The target is a VRR-NUC domain-containing protein from Deinococcus.

Target sequence: MPLTEAETEAQISDILKRHHWYPVKTDAALVIRGRGRVPRSHIPLGFPDMTYLLALPGTSLCLAALVETKTLKGKLRDSQTARHAELKDLYDLHVHVLRDPAQALALVTEAQRVLGMLKAGLP

Starting antibody Fv, numbered sequentially along each chain: VH: QVQLVQSGAEVKKPGESLKISCKGSGYTFTDYFIGWVRQKPGKGLEWVGIIHSGYNIIRYSPSFQGLVTFSADKSSSTAYLQWSSLQASDTAIYYCARINLAFFAWAMDVWGQGTTVTVSS VL: QSVLTQPPSASGTPGQRVTISCSGGSSDIDIDRVNWYQQLPATAPKLLIYNNNKRPSGVSDRFSGSKSGTSASLAISGLQSVDEADYFCAAYDKNSSPILFGGGTKLTVL

Structure prediction before any mutation:
């Protein structure tokens, strides 16, 4: 059975949390405020659904992964396509479009590689 | 050294079941996907699917969904490919391979020797 | 259904440089992360190139990979008779699987 987008996001988050990533919901989804629904303050339209943070031990910095979750056949909305391009072109930031929770294991592996390089260079 | 060793060649009749194995050594088996690849006589490579025994993640190629079953035994570092009812069209060499996710590559960096499966009347 | 297209055959003489192309016909194929496999006669495939242009340890520097537009290429310089094999590209298909193989190219060394 194909997963819904919400189920896919939940499974991605479960995998990443098992590896000590902290999940942050960063989409411009509507929230209840007063008697209506409004976009989240200060989150640009089309920003990736989730930002996952991982500590860099021995520093005050962290790794971040920008993740847009889609179903296997889901398409990016025009606002997402535009935002992803802006992030890439102006800030050299890559958005990972994940359609299968198994893809989260590549983020885990890459982060482990980066942490290994940093530990070799630190006391 | 990292190795994948597959079970020996099989000769079967249509309708019979079969389970073939792929044993990993020299690495932490539960940290990697194992991919299964079919190669029919004289043809190219077709991925069959992947299994990650550490997370119990299984994905079949659409062409193989419902036709095969993957499993793994973590204690023996062994992955299995299984048919409930073989057909003559299943005649092929079946490879297993370790999938390396570093650099987001999804690369089959270590391959088993292959298991030849022959299904004939 | 997504397809990776390779020429069915290629040939060269010893010492030549030959190239083998791999093109995705769909924007759903990640041509930025193409892997290449060599299959010598009667043997299992072997990883030659990953992520378009990276060589695993133990692979000769005569093998190189590149990308141009929607096409990836494997290049073999200083062609040798031992390079006679089938060559397969593989890429990520966003819609159906993490691994999609090209049809393969049979390289003949004349």
């Amino acid at each position: 059975m194909p997963l819904t987008e919400a189920e896919t996001e939940a499974q991605i988050s479960d995998i990443l949390k098992r590896h000590h990533w902290y999940p942050v919901k960063t989409d411009a989804a509507l929230v209840i405020r007063g008697r209506g629904r409004v976009p989240r303050s200060h989150i640009p339209l089309g920003f990736p659904d989730m930002t996952y943070l991982l500590a860099l031990p021995g520093t005050s910095l962290c790794l971040a992964a920008l993740v847009e979750t889609k179903t296997l056949k889901g398409k990016l909305r025009d606002s997402q396509t535009a935002r992803h391009a802006e992030l890439k072109d102006l800030y050299d930031l890559h958005v990972h479009v994940l359609r299968d929770p198994a893809q989260a294991l590549a983020l885990v592996t890459e982060a482990q590689r980066v942490l290994g390089m940093l530990k070799a260079g630190l006391p | 050294q990292v190795q994948l060793v597959q079970s020996g060649a099989e000769v079967k009749k249509p309708g019979e079941s079969l389970k073939i194995s792929c044993k990993g050594s020299g690495y932490t088996f539960t940290d990697y996907f194992i991919g299964w690849v079919r190669q029919k006589p004289g043809k190219g490579l077709e991925w069959v699917g992947i299994i990650h025994s550490g997370y119990n993640i299984i994905r079949y190629s659409p062409s193989f969904q419902g036709l095969v079953t993957f499993s793994a035994d973590k204690s023996s570092s062994t992955a299995y490919l299984q048919w409930s009812s073989l057909q003559a069209s299943d005649t092929a060499i079946y490879y297993c391979a370790r999938i390396n996710l570093a650099f987001f590559a999804w690369a089959m960096d270590v391959w088993g020797q292959g298991t030849t499966v022959t299904v004939s009347s | 259904q997504s397809v990776l297209t390779q020429p069915p055959s290629a040939s060269g003489t010893p010492g030549q440089r030959v190239t083998i192309s791999c093109s995705g016909g769909s924007s759903d194929i990640d041509i930025d992360r193409v892997n290449w496999y060599q299959q010598l006669p009667a043997t299992a495939p072997k990883l030659l190139i990953y992520n378009n242009n990276k060589r695993p340890s133990g692979v000769s520097d005569r093998f190189s990979g590149s990308k141009s537009g929607t096409s990836a290429s494997l290049a073999i310089s200083g062609l040798q008779s031992v390079d006679e094999a089938d060559y397969f590209c593989a890429a990520y298909d966003k819609n159906s699987s993490p691994i999609l193989f090209g049809g393969g190219t049979k390289l003949t060394v004349l």

Every structure and binding outcome here is computed, and none is measured.

Q: Does binding get better or worse with VH Y55S plus VL K94D?

A: Much worse, the model predicts, and the starting design stays. VH Tyr55, in CDR-H2, hydrogen-bonds to target His19 and rests against His19 and Leu105, while VL Lys94, in CDR-L3, only grazes target Leu72 and Arg99. The mutant cannot be placed reliably on the target. Serine may be too short to replace the ring, but the charge reversal could also contribute.

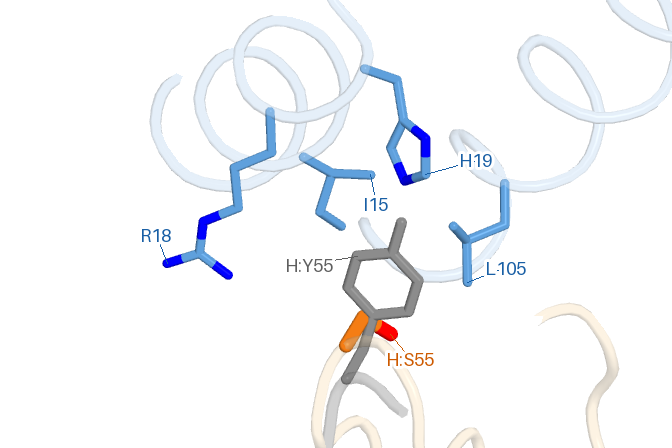
VH Y55S near target Arg18, His19 and Leu105, with the old side chain gray, the new one orange and target residues blue. In every panel, a dashed line is a polar contact in that particular model; the description keeps to bonds found in a majority of the models.

Q: Is VH Y55E a downgrade from the starting design?

A: No, it is a large predicted upgrade and becomes the best design so far. VH Glu55 keeps the hydrogen bond to target His19 and the contact with Leu105, and adds a salt bridge to Arg18. Pairing an acid with this basic patch of helix probably outweighs the packing lost between VH Arg59 and target Asp100.

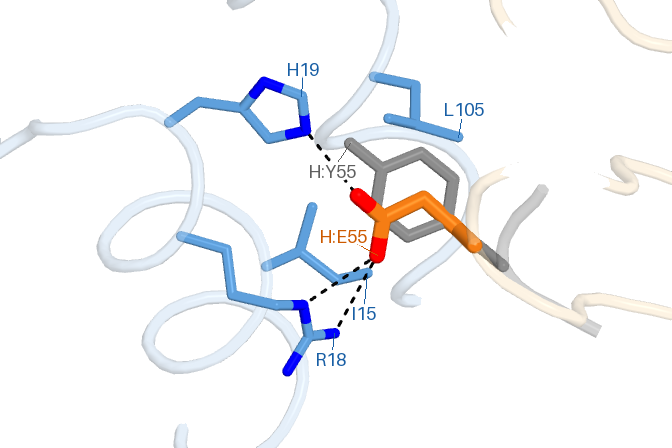
VH Y55E beside target Ile15, Arg18, His19 and Leu105.

Q: Can I order VH F103Y with VL R33K without losing binding?

A: Yes, binding is expected to improve, and both mutations carry forward. In CDR-H3, VH Tyr103 keeps phenylalanine's backbone hydrogen bond to target Glu110 and its packing against Arg113. It adds a hydrogen bond to Arg113, plausibly through its hydroxyl. Neither residue at VL position 33, in CDR-L1, holds a lasting target contact. The tyrosine is the likelier cause, though it is not tested alone.

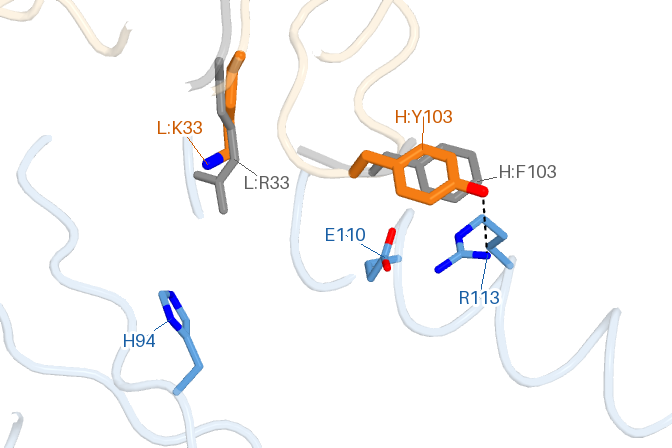
VH F103Y and VL R33K, with target His94, Glu110 and Arg113.

Q: Verdict on VH E55Y, L101A and Y103F with VL K33R?

A: Strongly detrimental in the prediction, with no dependable binding orientation. Three mutations undo the accepted changes, leaving the starting design plus VH L101A. In CDR-H3, VH Leu101 lies against target Leu105, Ala106 and Thr109. Since the starting design does form a modelled interface, alanine appears too small to cover this stretch of helix.

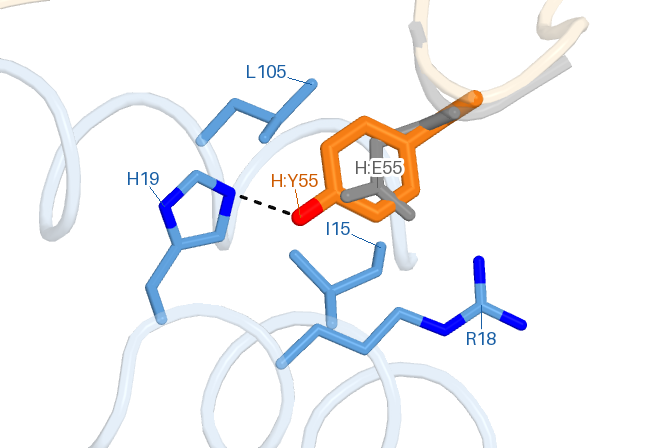
VH E55Y beside target Ile15, Arg18, His19 and Leu105.

Q: With VH L101I, does the hold on the target strengthen or weaken?

A: It is predicted to weaken greatly. VH Ile101 touches target Leu105 and Ala106 but misses Thr109, which VH Ala102 picks up. VH Tyr103 loses its backbone bond to Glu110 and its packing against Arg113, and VH Phe104 trades Glu110 for Leu98. In this setting, the differently shaped side chain seems to unsettle neighbouring CDR-H3 residues.

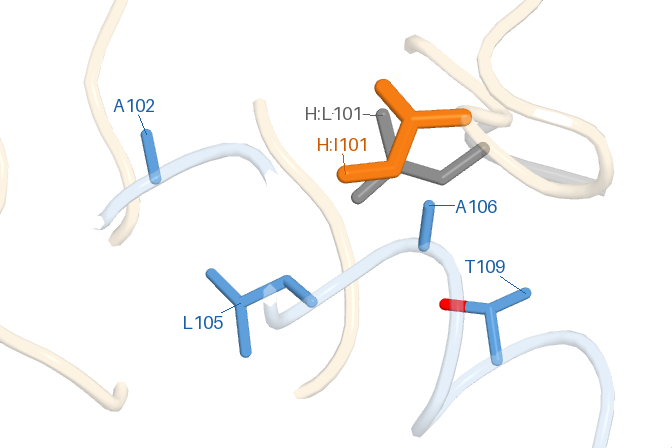
VH L101I with target Ala102, Leu105, Ala106 and Thr109.

Q: Should VL N95Y count as a downgrade from the best design so far?

A: No, it is computed to be a lateral move, and it is not kept. VL Asn95, in CDR-L3, only brushes target Lys73, whereas tyrosine leans against Arg99. Extra contact with this target loop brings no evident advantage.

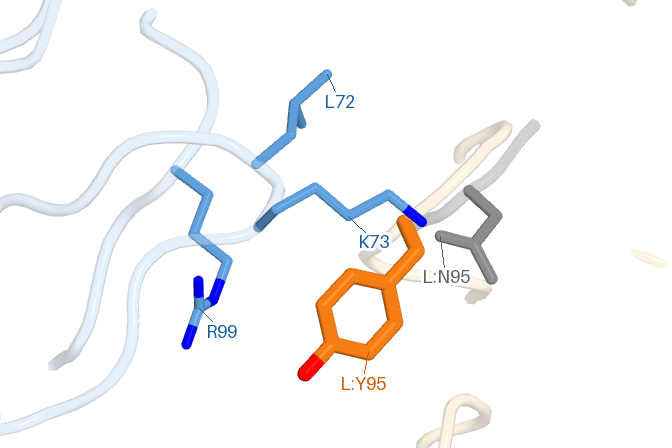
VL N95Y near target Leu72, Lys73 and Arg99.

Q: Can I order VH H52I with VH E55V without worrying about binding?

A: No, predicted binding drops sharply, and the model finds no convincing complex. In CDR-H2, VH His52 touches target Leu105, while VH Glu55 contacts Ile15 and Leu105 and bonds to Arg18 and His19. Valine can form neither polar bond, a plausible cause, but its effect cannot be separated from isoleucine's.

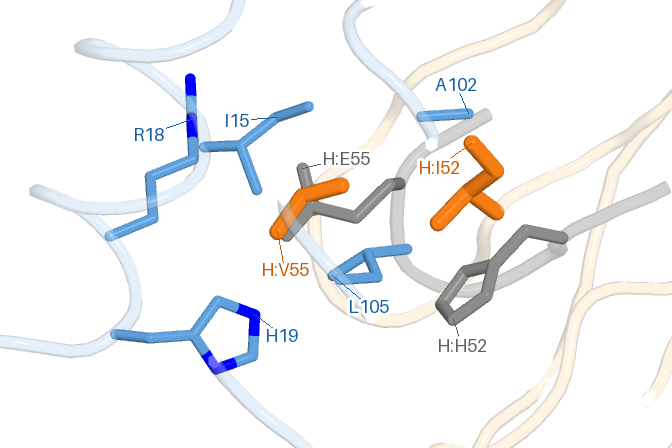
VH E55V and H52I with target Ile15, Arg18, His19, Ala102 and Leu105.

Q: Verdict on VH F104L?

A: Highly detrimental, as modelled. VH Phe104, in CDR-H3, spans target His96 on a strand and Ala106, Leu107 and Glu110 on a helix. Leucine reaches only Ala106. Being hydrophobic is apparently insufficient where a broad ring bridges two structural elements.

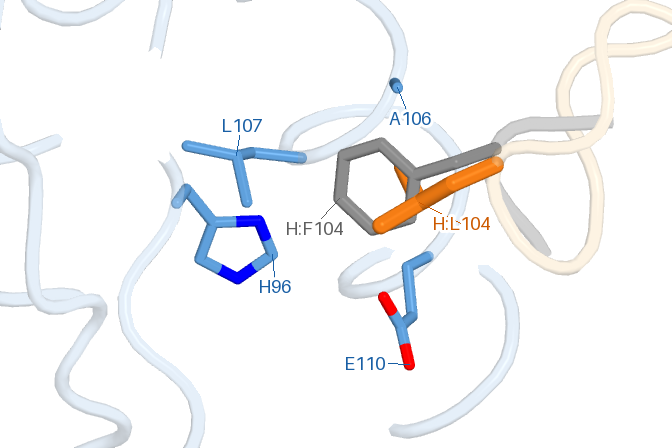
VH F104L with target His96, Ala106, Leu107 and Glu110.

Q: Is binding better or worse with VH F33L?

A: Far worse, the prediction says. VH Phe33, in CDR-H1, covers target Ala102 and Leu105. Leucine retains only Leu105, and VH Glu55 loses its own contact with that residue. The ring probably supplies reach that the smaller side chain lacks.

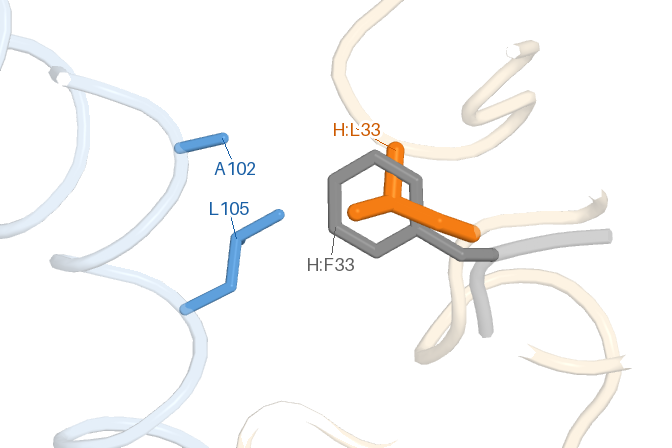
VH F33L beside target Ala102 and Leu105.

Q: Is VH A102P with VL K94D a downgrade?

A: Yes, a predicted downgrade. VH Ala102, in CDR-H3, skims target Thr109, Glu110 and Arg113, while proline skims only Thr109. VL Asp94 stays peripheral, near target Leu72, Arg99 and Gln103. VH Tyr103 loses its hydrogen bond to Arg113, which may explain the decline, but neither mutation can be singled out.

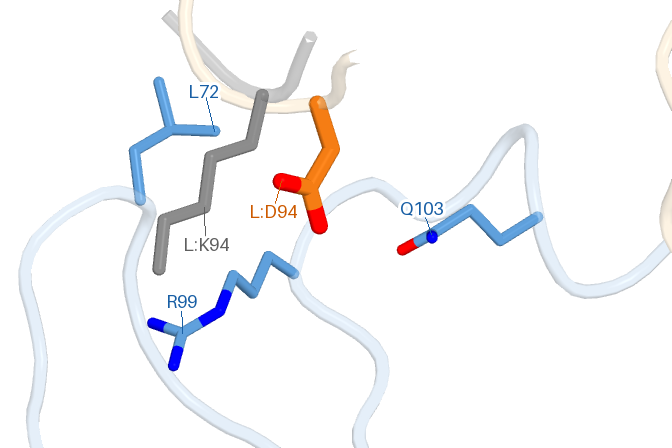
VL K94D near target Leu72, Arg99 and Gln103.

Q: Can I order VH L101V and keep binding intact?

A: No, binding is expected to fall. The shorter VH Val101 keeps target Ala106 and Thr109 but misses Leu105. VH Tyr103 loses its hydrogen bonds to Glu110 and Arg113, and VH Phe104 loses contact with Glu110. Position 101 again seems to influence how the rest of the loop sits.

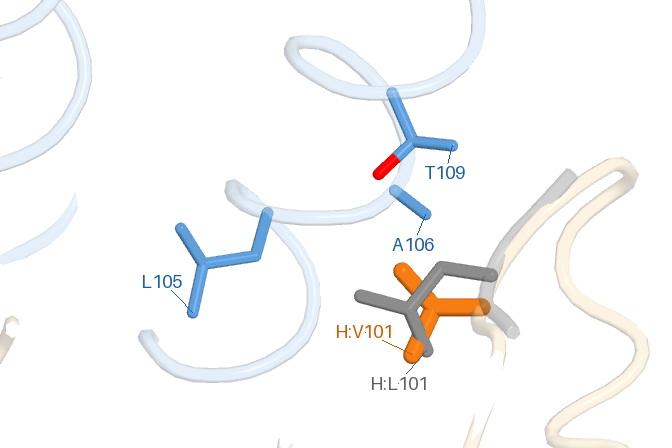
VH L101V with target Leu105, Ala106 and Thr109.

Q: Verdict on VH L101I with VL P98R?

A: Neutral in the prediction, so the best design so far stands. VH Ile101 now keeps all of leucine's partners. VL position 98, in CDR-L3, has no persistent target contact before or after, yet nearby hydrogen bonds appear: the VL Lys94 backbone to target Gln103, VL Asn95 to Arg99 and VL Ser97 to Asp100. Meanwhile, VH Phe33 loses target Ala102 and VH Trp106 loses Gln103.

Because VH L101I alone fares so poorly, VL P98R evidently compensates, perhaps because removing proline lets CDR-L3 settle differently.

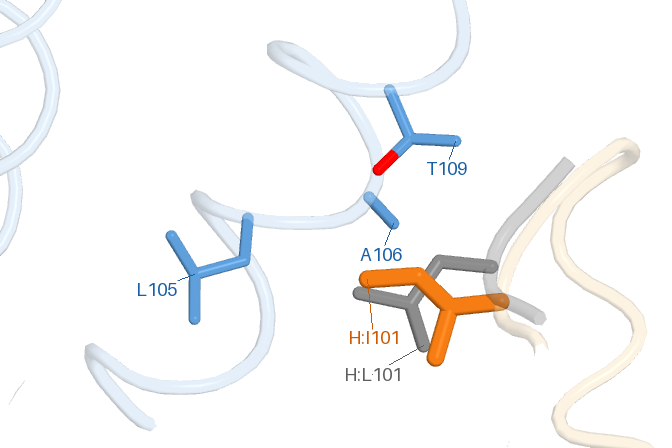
VH L101I beside target Leu105, Ala106 and Thr109.

Q: Does binding rise or fall with VH F33I?

A: It falls steeply, as computed. Like leucine, VH Ile33 holds target Leu105 and gives up Ala102. The same loss with two aliphatic side chains suggests that this spot favors the aromatic ring's size and shape.

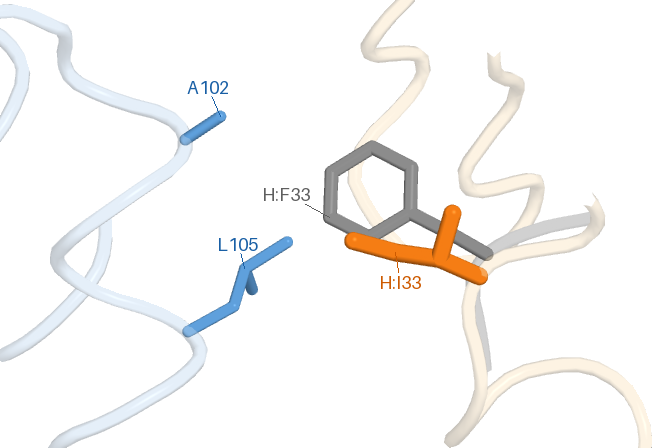
VH F33I with target Ala102 and Leu105.

Q: Should VH F104G be considered a downgrade?

A: Yes, a large one in the model. Glycine retains none of the ring's contacts, and the antibody shifts on the target. VH Ile57 loses target Ala102, VH Leu101 loses Thr109, and VH Tyr103 loses its backbone bond to Glu110. A new hydrogen bond from VL Tyr92 to target Asp100 does not make up the difference. VH Phe104 appears to anchor the whole arrangement.

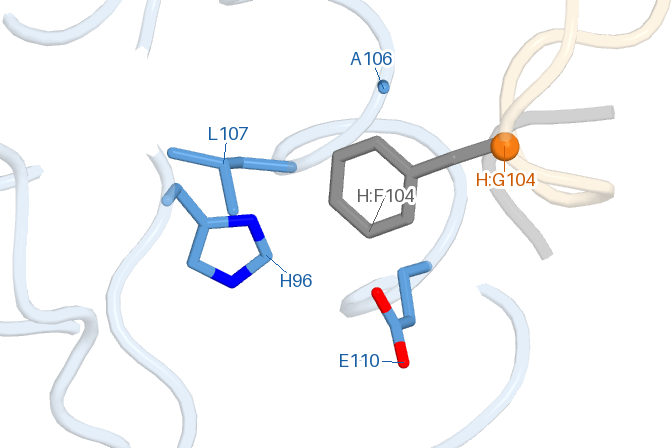
VH F104G with target His96, Ala106, Leu107 and Glu110.

Q: Can I order VH L101I and A102P with VL S96F and P98R without losing binding?

A: Yes, predicted binding improves, and this mutant becomes the best design so far. VH Ile101 contacts target Ala106 and Thr109 but not Leu105, and VH Pro102 lightly touches Glu110 and Arg113. In CDR-L3, VL Phe96 grazes target Leu72, where serine had no stable contact, and VL Arg98 still has no regular partner. The CDR-L3 hydrogen bonds to Gln103, Arg99 and Asp100 return, while VH Trp106 loses target Ala102.

Adding VH A102P and VL S96F together thus turns a neutral pair into a gain. Proline may stiffen CDR-H3 usefully here, but these faint contacts do not settle the cause.

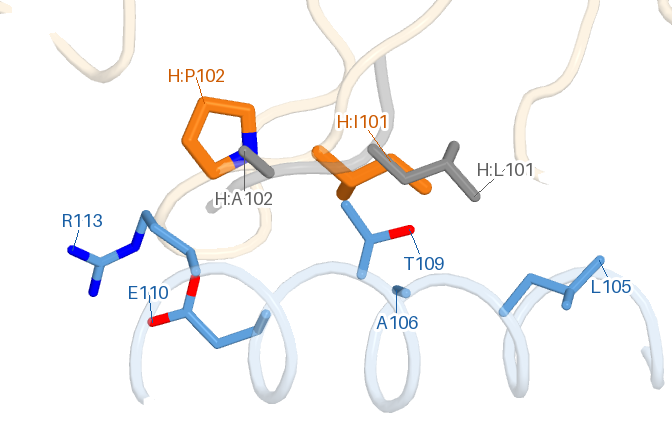
VH L101I and A102P with target Leu105, Ala106, Thr109, Glu110 and Arg113.

Q: Verdict on VL S97E?

A: Detrimental, the model predicts, so serine stays. VL Ser97, in CDR-L3, sits against target Asp100 and hydrogen-bonds to it. Glutamate gains contact with Leu72 but loses that bond and brings a negative charge close to Asp100. Repulsion is a likely cause, and the bond from VL Asn95 to target Arg99 also disappears.

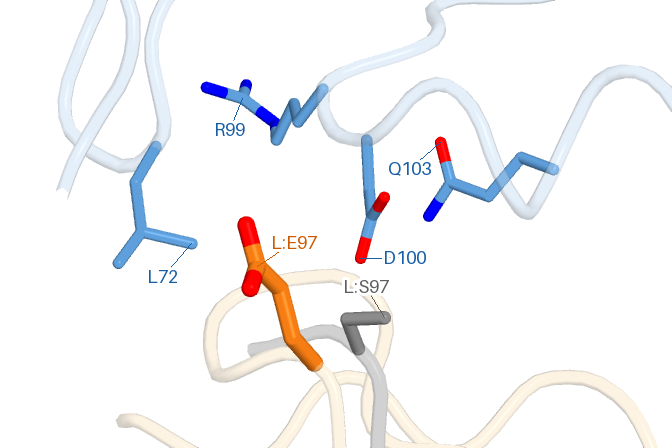
VL S97E near target Leu72, Arg99, Asp100 and Gln103.

The best design overall carries VH Y55E, L101I, A102P and F103Y with VL R33K, S96F and P98R. It is predicted to bind far better than the starting design, with a confidently modelled interface.

Final sequence: VH: QVQLVQSGAEVKKPGESLKISCKGSGYTFTDYFIGWVRQKPGKGLEWVGIIHSGENIIRYSPSFQGLVTFSADKSSSTAYLQWSSLQASDTAIYYCARINIPYFAWAMDVWGQGTTVTVSS VL: QSVLTQPPSASGTPGQRVTISCSGGSSDIDIDKVNWYQQLPATAPKLLIYNNNKRPSGVSDRFSGSKSGTSASLAISGLQSVDEADYFCAAYDKNFSRILFGGGTKLTVL

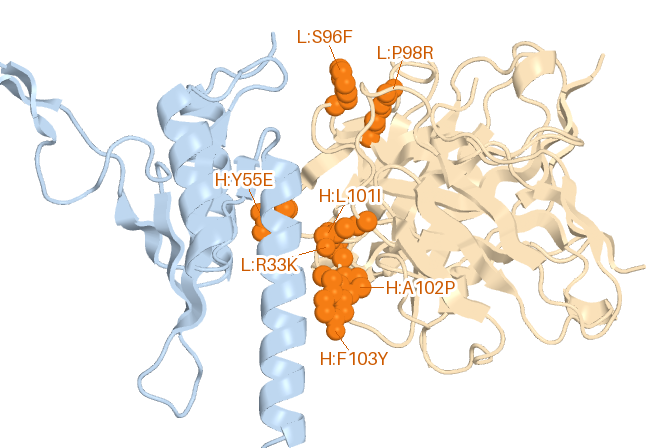
The final complex, with the target pale blue, the binder pale orange and side chains that differ from the start as orange spheres.

The predictions favor hydrophobic cover along the target helix from Ala102 to Thr109, especially the aromatic rings of VH Phe33 and Phe104. VH position 101 suits leucine, or isoleucine when VL P98R accompanies it. Around this core, they favor matched polar partners: VH Glu55 for target Arg18 and His19, VH Tyr103 for Glu110 and Arg113, and VH Arg59 for Asp100. CDR-L3 adds hydrogen bonds to target Gln103 through VL Tyr92 and the VL Lys94 backbone, to Arg99 through VL Asn95, and to Asp100 through the small, neutral VL Ser97.

The predictions argue against replacing either core phenylalanine with a smaller side chain, shortening VH position 101, giving up the polar bonds at VH position 55, or placing an acid beside target Asp100.